# Reshaping a minibinder against a TonB-dependent receptor

The starting design is an 85-residue minibinder, modelled with its third strand lying alongside a strand of the target, a TonB-dependent receptor from an Actinomycetota bacterium (possibly just one domain).

Target sequence: MQSDYYFSKSKIYSYDFSGSYTAFESWVNSFGFNYSITSEINNRMGFYINSSFPFFNLFNIDLRAEKNLFNDLIVSSLDFDELIIRLSIVKNW

Starting design: DREAIEEAIAQSRRARRIFLYAANNPPSESGVLFEATVVIEFVDDDGDEWVVNIYIKVYVPVDPDDPGIGSVTLLFDITIRRRPH

Computed backbone of the complex, before any changes:
Amino acid sequence: MQSDYYFSKSKIYSYDFSGSYTAFESWVNSFGFNYSITSEINNRMGFYINSSFPFFNLFNIDLRAEKNLFNDLIVSSLDFDELIIRLSIVKNW
Amino acid sequence: DREAIEEAIAQSRRARRIFLYAANNPPSESGVLFEATVVIEFVDDDGDEWVVNIYIKVYVPVDPDDPGIGSVTLLFDITIRRRPH
């Protein structure tokens, strides 16, 4: 093991999956999942959805939700999870 | 502000902090902007640490050259992070 840097010996594995679906030509929905492993150091996992909905030319509603998890395999006190929600409403005329 | 944070800590079983920021920006040639941030930090009964961050924005562009064109944007952005003990 290097005395100063142990991350130089780690292997990184990443797995990603995503997709999207458009309904009625304008209702765009997408999602994604990722899982990343830095061997013996940490794991990261994330999931998201996006939905963009135009309402009768009156306004656009955009919704995004994410869930992220982080596990530190060396210092478990650095673990965390988080939920992120963003809502945007735009009206043009 | 700091006094609100200290009072919140005295009323809880674990340290809690509340940070508040709000700005009503002056009108400009690009529009009128209101934004606010609320950050709440606390420790629950299990010892997990939480940070809740709430951001609100209302933006109304100003277009003096074309009153028939306009827009308004409303944005809410909420982040909830948990750190287990």
């Amino acid at each position: 093991m290097q005395s100063d840097y142990y991350f130089s010996k780690s292997k990184i594995y990443s797995y990603d999956f995503s997709g999207s679906y458009t309904a009625f030509e304008s209702w765009v929905n997408s999602f994604g999942f990722n899982y990343s492993i830095t061997s013996e150091i940490n794991n990261r996992m994330g999931f998201y959805i996006n939905s963009s909905f135009p309402f009768f030319n009156l306004f656009n509603i955009d919704l995004r939700a994410e869930k992220n998890l982080f596990n530190d395999l060396i210092v478990s006190s650095l673990d965390f999870d988080e939920l992120i929600i963003r809502l945007s409403i735009v009206k043009n005329w | 502000d700091r006094e609100a944070i200290e009072e919140a800590i005295a009323q809880s079983r674990r340290a809690r902090r509340i940070f508040l920021y709000a700005a009503n920006n002056p009108p400009s040639e690009s529009g009128v902007l209101f934004e606010a941030t609320v950050v709440i930090e606390f420790v629950d009964d299990d010892g997990d640490e939480w940070v809740v961050n709430i951001y609100i924005k209302v933006y109304v562009p100003v277009d003096p050259d074309d009153p028939g064109i306009g827009s308004v944007t409303l944005l809410f952005d909420i982040t909830i992070r948990r750190r287990p003990h």

The strands run antiparallel, joined by backbone hydrogen bonds from binder Gly70 with target Trp93 to binder Arg82 with target Asp81. All structures and outcomes here come from computation, not from measurement. Each candidate is made from, and compared with, the best design so far: the incumbent.

## 1. Ile69Leu

The binder's loop residue Ile69 only grazes target Trp93. What does leucine do here?

The candidate ranks about the same. Leucine also just brushes Trp93, so the branching of this side chain probably matters little.

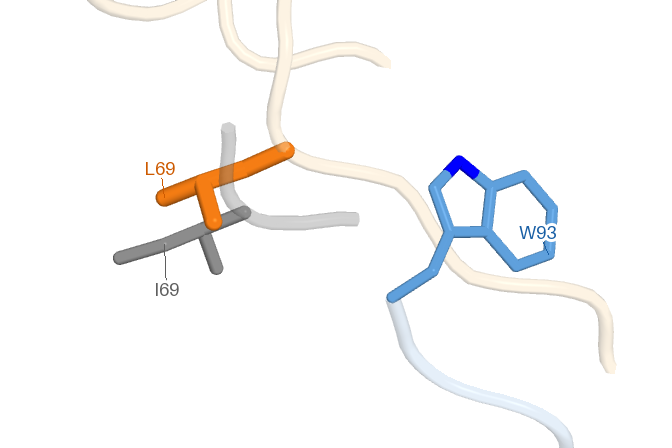
Ile69Leu beside target Trp93, with the old side chain in gray, the new one in orange and the target in blue. These views use one predicted model apiece and draw its polar contacts as dashes; the description keeps to bonds found in a majority of the models.

## 2. Leu74Ile

Binder Leu74 meets target Ile89 through both a backbone hydrogen bond and its side chain. How does its isomer fare?

The predicted effect is neutral. Isoleucine keeps the bond but loses the side-chain contact, which therefore seems dispensable.

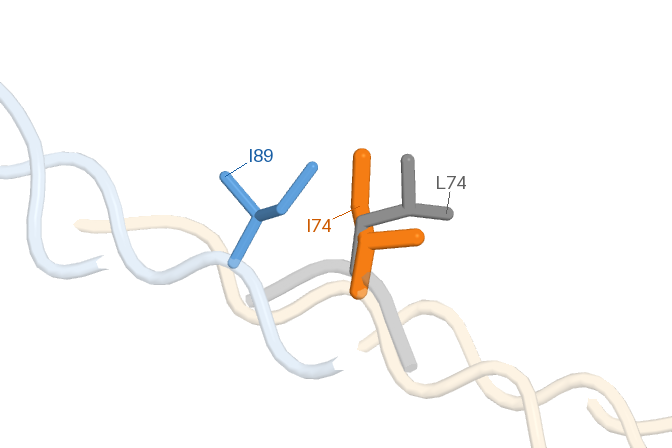
Leu74Ile with target Ile89.

## 3. Ile80Leu + Arg82His

Binder Ile80 bonds to target Leu83 through the backbone. Binder Arg82 does likewise with target Asp81, also lying against it and forming a salt bridge. What if both change?

The ranking holds steady. Both backbone bonds survive, and histidine still rests against Asp81, without the salt bridge. Binder His85 gains contacts with target Ser76 and Asp79, perhaps offsetting this and small losses elsewhere.

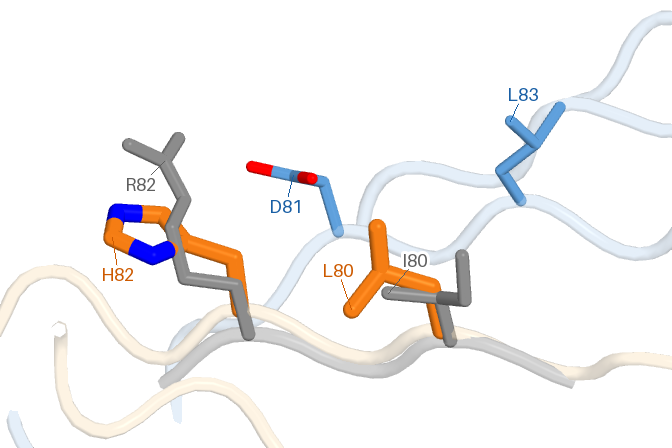
Ile80Leu + Arg82His with target Leu83 and Asp81.

## 4. Gly70Val

Binder Gly70, in the loop before the strand, hydrogen-bonds to the backbone of target Trp93. What follows from adding a side chain?

Valine is predicted to impair binding. The bond remains and binder Phe19 reaches Trp93, but binder Ser71 and Arg82 lose some contact with the target. The loop may need a backbone shape that glycine adopts more easily than branched valine.

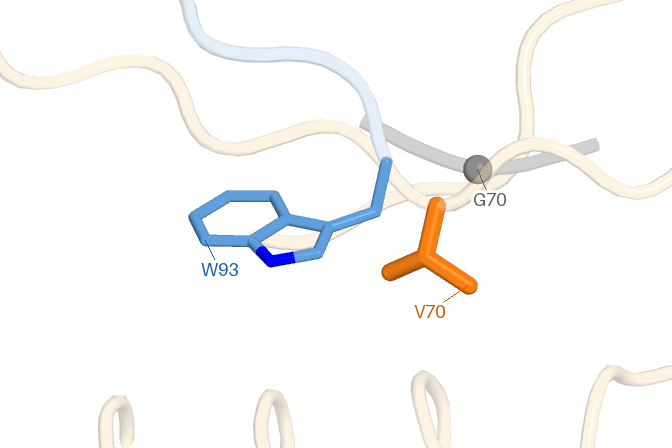
Gly70Val with target Trp93.

## 5. Arg82Glu

Binder Arg82 forms a salt bridge with target Asp81. What does reversing its charge do?

This candidate ranks worse. The backbone bond persists, but glutamate gives up the side-chain contact and brings a negative charge near Asp81. Repulsion probably adds to the loss, and neighboring binder residues also shed contacts.

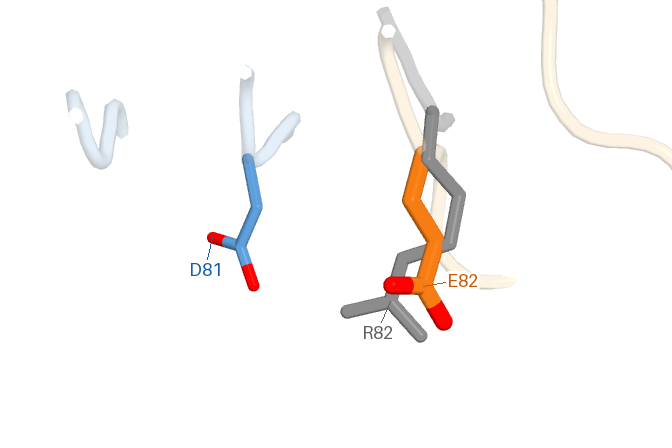
Arg82Glu with target Asp81.

## 6. Gly70Ile + Arg81Ile

Binder Gly70 bonds to target Trp93, while binder Arg81 lies against target Phe80 and Glu82, forming a salt bridge with the latter. How does isoleucine at both sites fare?

The predicted effect is strongly negative, and the binder can no longer be placed reliably. Isoleucine may strain the loop, as valine seemed to, and it removes a positive charge beside Glu82. Their shares of the damage cannot be separated.

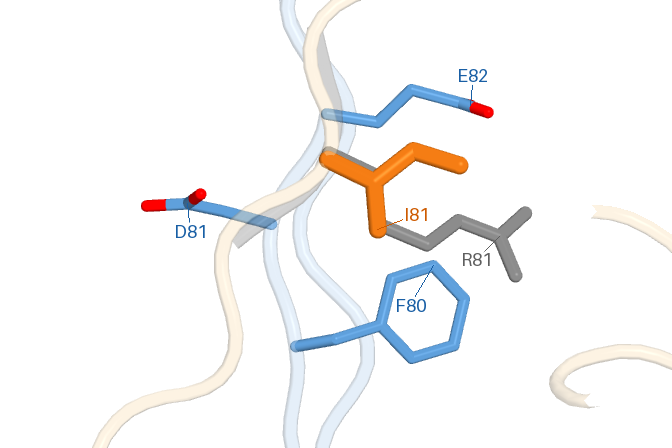
Arg81Ile with target Phe80, Asp81 and Glu82.

## 7. Ile80Val

Binder Ile80 holds target Leu83 through the backbone. What happens with a smaller side chain?

The candidate ranks level with the incumbent. Valine keeps that bond, although binder Arg83 loses one to target Ser77. Together with the earlier leucine, this suggests that several aliphatic residues serve at position 80.

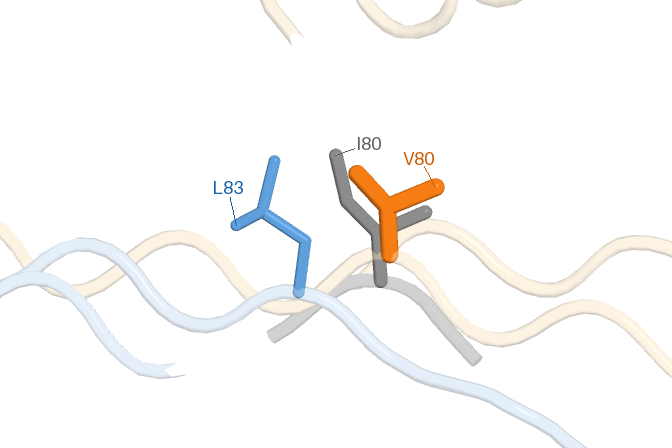
Ile80Val with target Leu83.

## 8. Arg81Glu

Binder Arg81 touches target Phe80 and pairs with target Glu82. What does an acid do in its place?

It is expected to hurt greatly. The model finds no dependable arrangement of the complex, so new contacts cannot be read. Repulsion from the target's Asp79, Asp81 and Glu82 is a plausible cause.

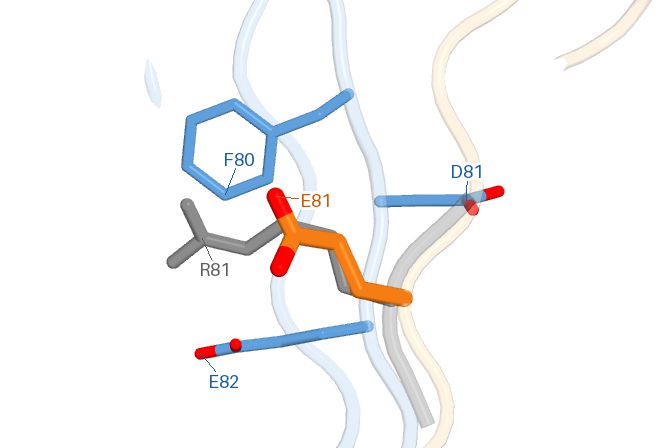
Arg81Glu with target Phe80, Asp81 and Glu82.

## 9. Gly68Ala + Phe76Tyr

Binder Gly68 lightly touches target Trp93, and binder Phe76 shares a backbone bond with target Leu87. What if each grows a little?

Predicted binding is essentially unchanged. Alanine stays at the fringe, while tyrosine keeps the bond and adds contact with Leu87. Both additions appear to be accommodated.

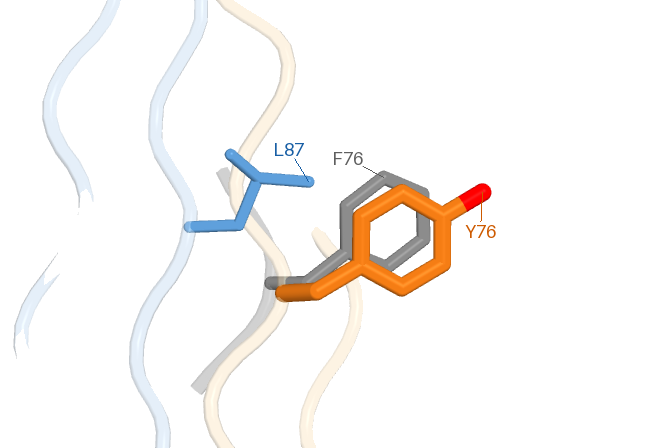
Phe76Tyr with target Leu87.

## 10. Arg81Lys

Binder Arg81 rests on target Phe80 and makes a salt bridge to target Glu82. How does lysine compare?

It ranks about equally. Lysine touches both residues but forms no salt bridge. Set against the glutamate result, this suggests that a long, positive side chain matters more than that particular ion pair.

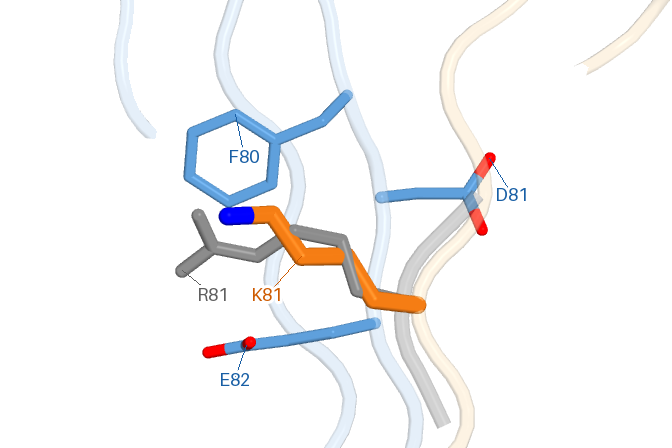
Arg81Lys with target Phe80, Asp81 and Glu82.

## 11. Ile78Glu

Binder Ile78 is hydrogen-bonded to the backbone of target Ile85. What is the effect of a charge here?

The predicted effect is negative. The bond remains, so the contacts offer no explanation. Glutamate favors strands less than isoleucine does, and may be poorly suited to a face lined by target Leu83, Ile85 and Leu87.

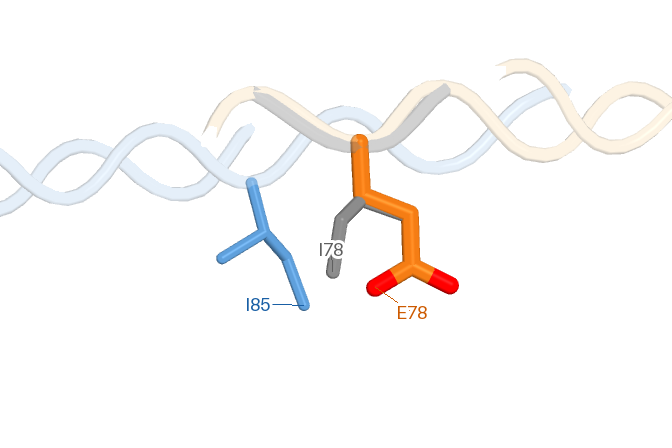
Ile78Glu with target Ile85.

## 12. Ser71Phe

Binder Ser71 sits against target Asn92. What does a large aromatic ring do there?

The candidate ranks worse. Phenylalanine reaches target Val90 as well as Asn92, but binder Thr73 loses Val90, and binder Gly70 loses its bond to target Trp93. The ring probably crowds this end of the pairing.

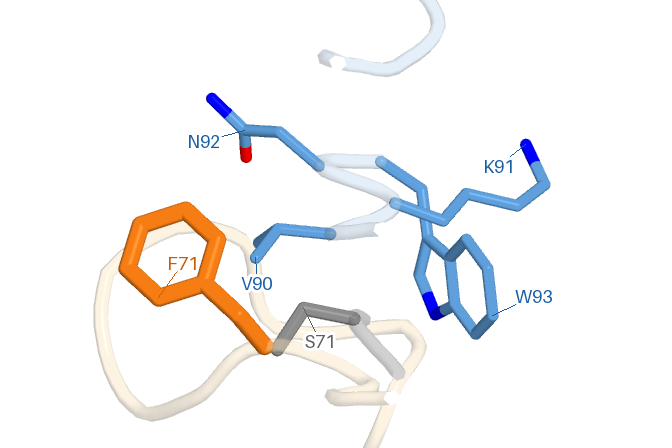
Ser71Phe with target Val90, Lys91, Asn92 and Trp93.

## 13. Asp77Gln

Binder Asp77 forms a salt bridge with target Arg86. How does a longer, neutral residue fare?

Glutamine is predicted to improve binding, and this candidate becomes the incumbent. The salt bridge gives way to contact with both target Ile84 and Arg86. Covering those side chains may be worth more than an ion pair, and glutamine also suits strands better than aspartate.

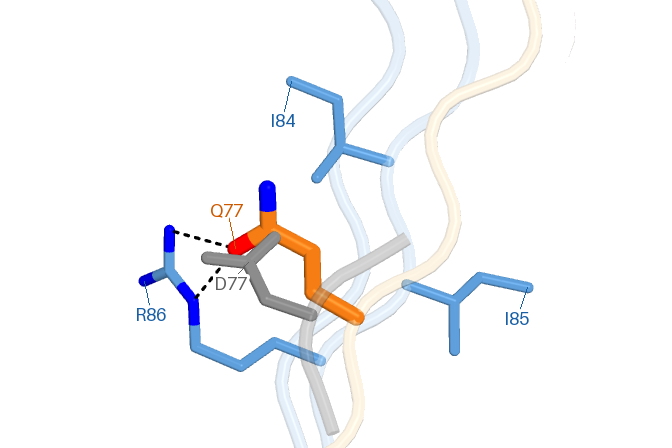
Asp77Gln with target Ile84, Ile85 and Arg86.

## 14. Gly68Val + Thr79Tyr

Binder Gly68 skims target Trp93, and binder Thr79 lies against target Ile84. What if both become bulkier?

The pair is expected to hurt considerably. Tyrosine keeps Ile84 and adds a hydrogen bond to target Glu82, while valine remains peripheral. However, binder Ile78 loses side-chain contact with target Ile85, and binder Arg82 nears the like-charged target Lys67. The interface may have shifted, through either substitution.

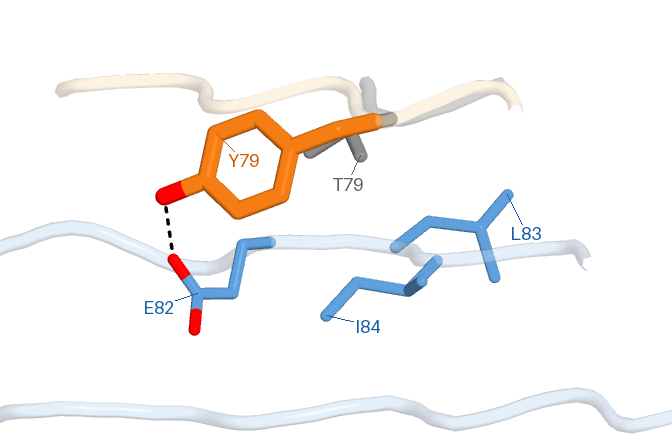
Thr79Tyr with target Glu82, Leu83 and Ile84.

## 15. Arg82Asn

Binder Arg82 engages target Asp81 with its backbone, side chain and charge. What does a short amide do?

Asparagine is predicted to impair binding. Only the backbone bond is left, and binder Ile78 again slips from target Ile85. Histidine, tolerated in a pair, kept side-chain contact with Asp81, whereas asparagine and glutamate do not, so that contact may be what counts.

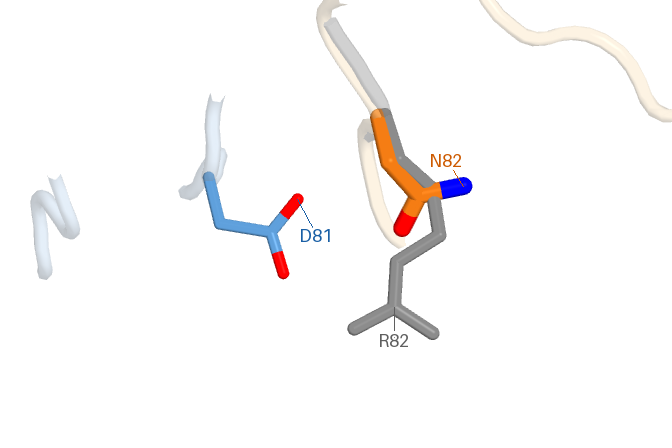
Arg82Asn with target Asp81.

## 16. Tyr21Asp

Tyr21, in the binder's first helix, has no lasting contact with the target. What does aspartate do here?

The candidate ranks better and takes over as incumbent. Asp21 makes no steady contact either. Binder Asp65 gains a salt bridge with target Lys91, while binder residues 70 to 72 lose contacts with target Asn92 and Trp93. These mixed changes do not clearly explain the gain, which is presumably indirect.

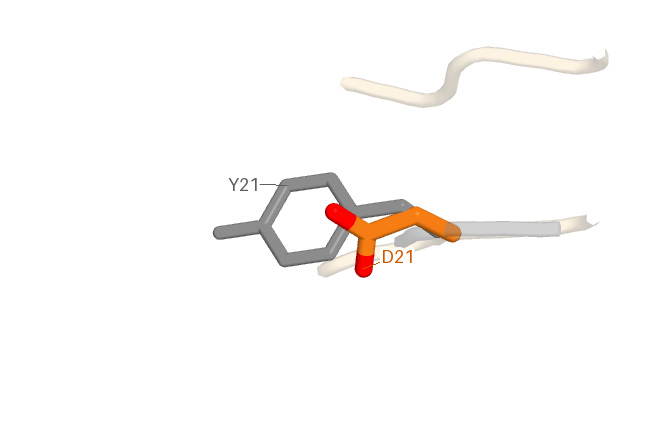
Tyr21Asp, with no target residue near enough to draw.

## 17. Asp66Glu + Ile78Phe

Binder Asp66 grazes target Trp93, and binder Ile78 meets target Ile85 through backbone and side chain. What comes of changing both?

The predicted effect is positive, and both substitutions enter the incumbent. Glu66 has no steady target contact, and Phe78 keeps only the backbone bond. Binder Phe19 now nestles against target Phe59, Ile89 and Lys91, while binder Asp65 and Val72 lose side-chain contacts with Lys91. The helix's new foothold may explain the gain, but neither substitution can be credited alone.

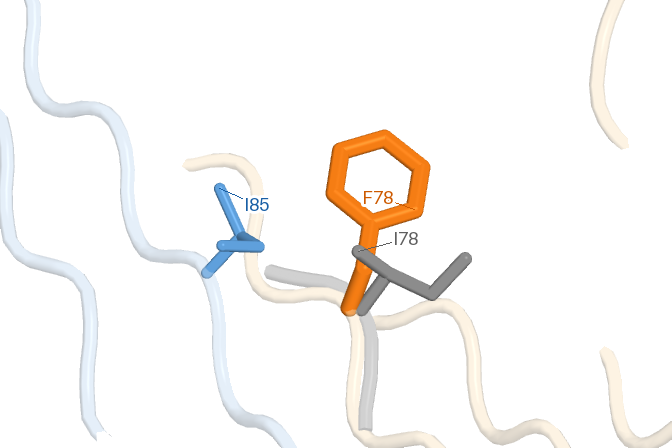
Ile78Phe with target Ile85.

## 18. Gln77Leu + Phe78Ile

Binder Gln77 touches target Ile84 and Arg86 and hydrogen-bonds to the latter, while binder Phe78 pairs with target Ile85. How do two aliphatic replacements fare?

They rank far worse. Leucine touches only Arg86 and cannot hydrogen-bond through its side chain. Isoleucine keeps the backbone pairing, but binder Phe19 leaves its patch on the target. These losses probably outweigh new contacts by binder Val72 and Leu75, though the substitutions' effects are not isolated.

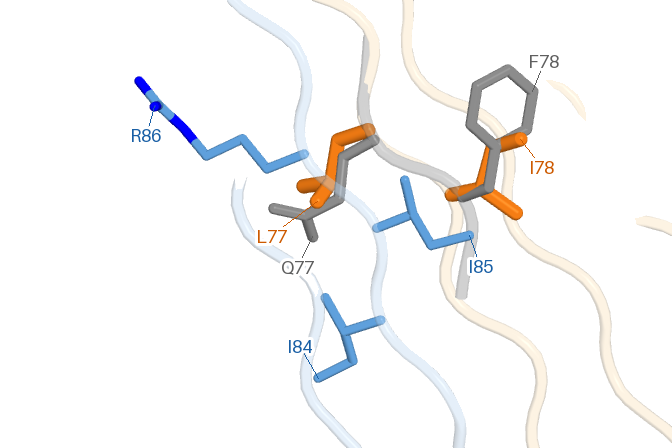
Gln77Leu + Phe78Ile with target Ile84, Ile85 and Arg86.

## 19. Phe76Leu + Arg81Ser

Binder Phe76 now both bonds to and leans on target Leu87, and binder Arg81 engages target Phe80 and Glu82. What if both shrink?

This is predicted to impair binding sharply. Leucine retains only the backbone bond, and serine offers only a hydrogen bond to Glu82. Binder Phe19 again loses its patch. The outcome fits a need for a long, positive residue at 81, but the missing ring at 76 could also be responsible.

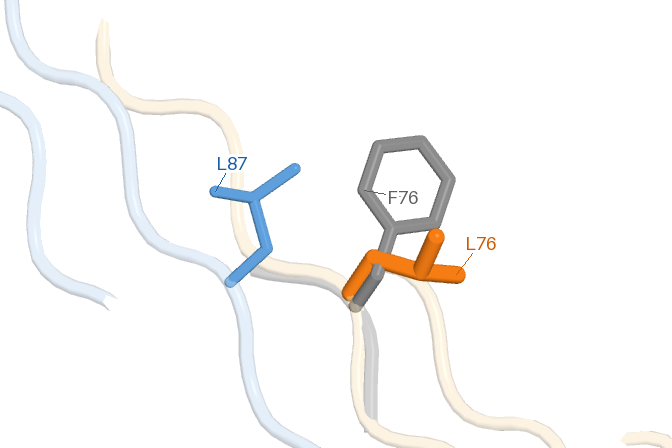
Phe76Leu with target Leu87.

## The final design and what the target favors

Candidate 17 is the best overall, carrying Tyr21Asp + Asp66Glu + Asp77Gln + Ile78Phe. It ranks far better than the start, and its interface is predicted with confidence.

Final design: DREAIEEAIAQSRRARRIFLDAANNPPSESGVLFEATVVIEFVDDDGDEWVVNIYIKVYVPVDPDEPGIGSVTLLFQFTIRRRPH

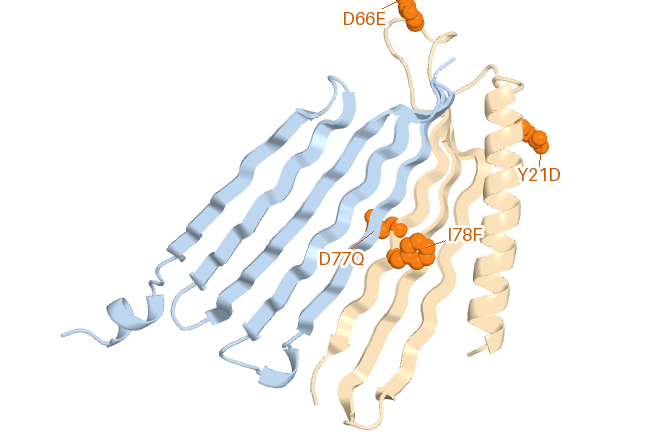
The final complex, with the target in pale blue, the binder in pale orange and side chains that differ from the start as orange spheres.

The predictions favor an unbroken backbone pairing between the binder's even positions from 70 to 82 and the target's odd positions from Trp93 to Asp81. On the hydrophobic face, they accept leucine or isoleucine at binder position 74, phenylalanine or tyrosine at 76, and several aliphatic residues at 80. The best design has phenylalanine at 78, though its separate contribution is untested. It also brings in the first helix and the following loop, with binder Phe19 against target Phe59, Ile89 and Lys91, and binder Pro26 and Pro27 against target Trp93. Away from the interface, aspartate is preferred to tyrosine at binder position 21.

At binder position 77, the predictions favor glutamine, which spans target Ile84 and Arg86 and can hydrogen-bond to the arginine. Facing the target's acidic Asp81 and Glu82, they favor arginine or lysine at binder position 81, and at 82 a side chain that stays against Asp81, such as arginine or perhaps histidine. They disfavor glutamate at binder positions 78, 81 and 82, asparagine at 82, a branched replacement for Gly70 and a bulky ring at 71.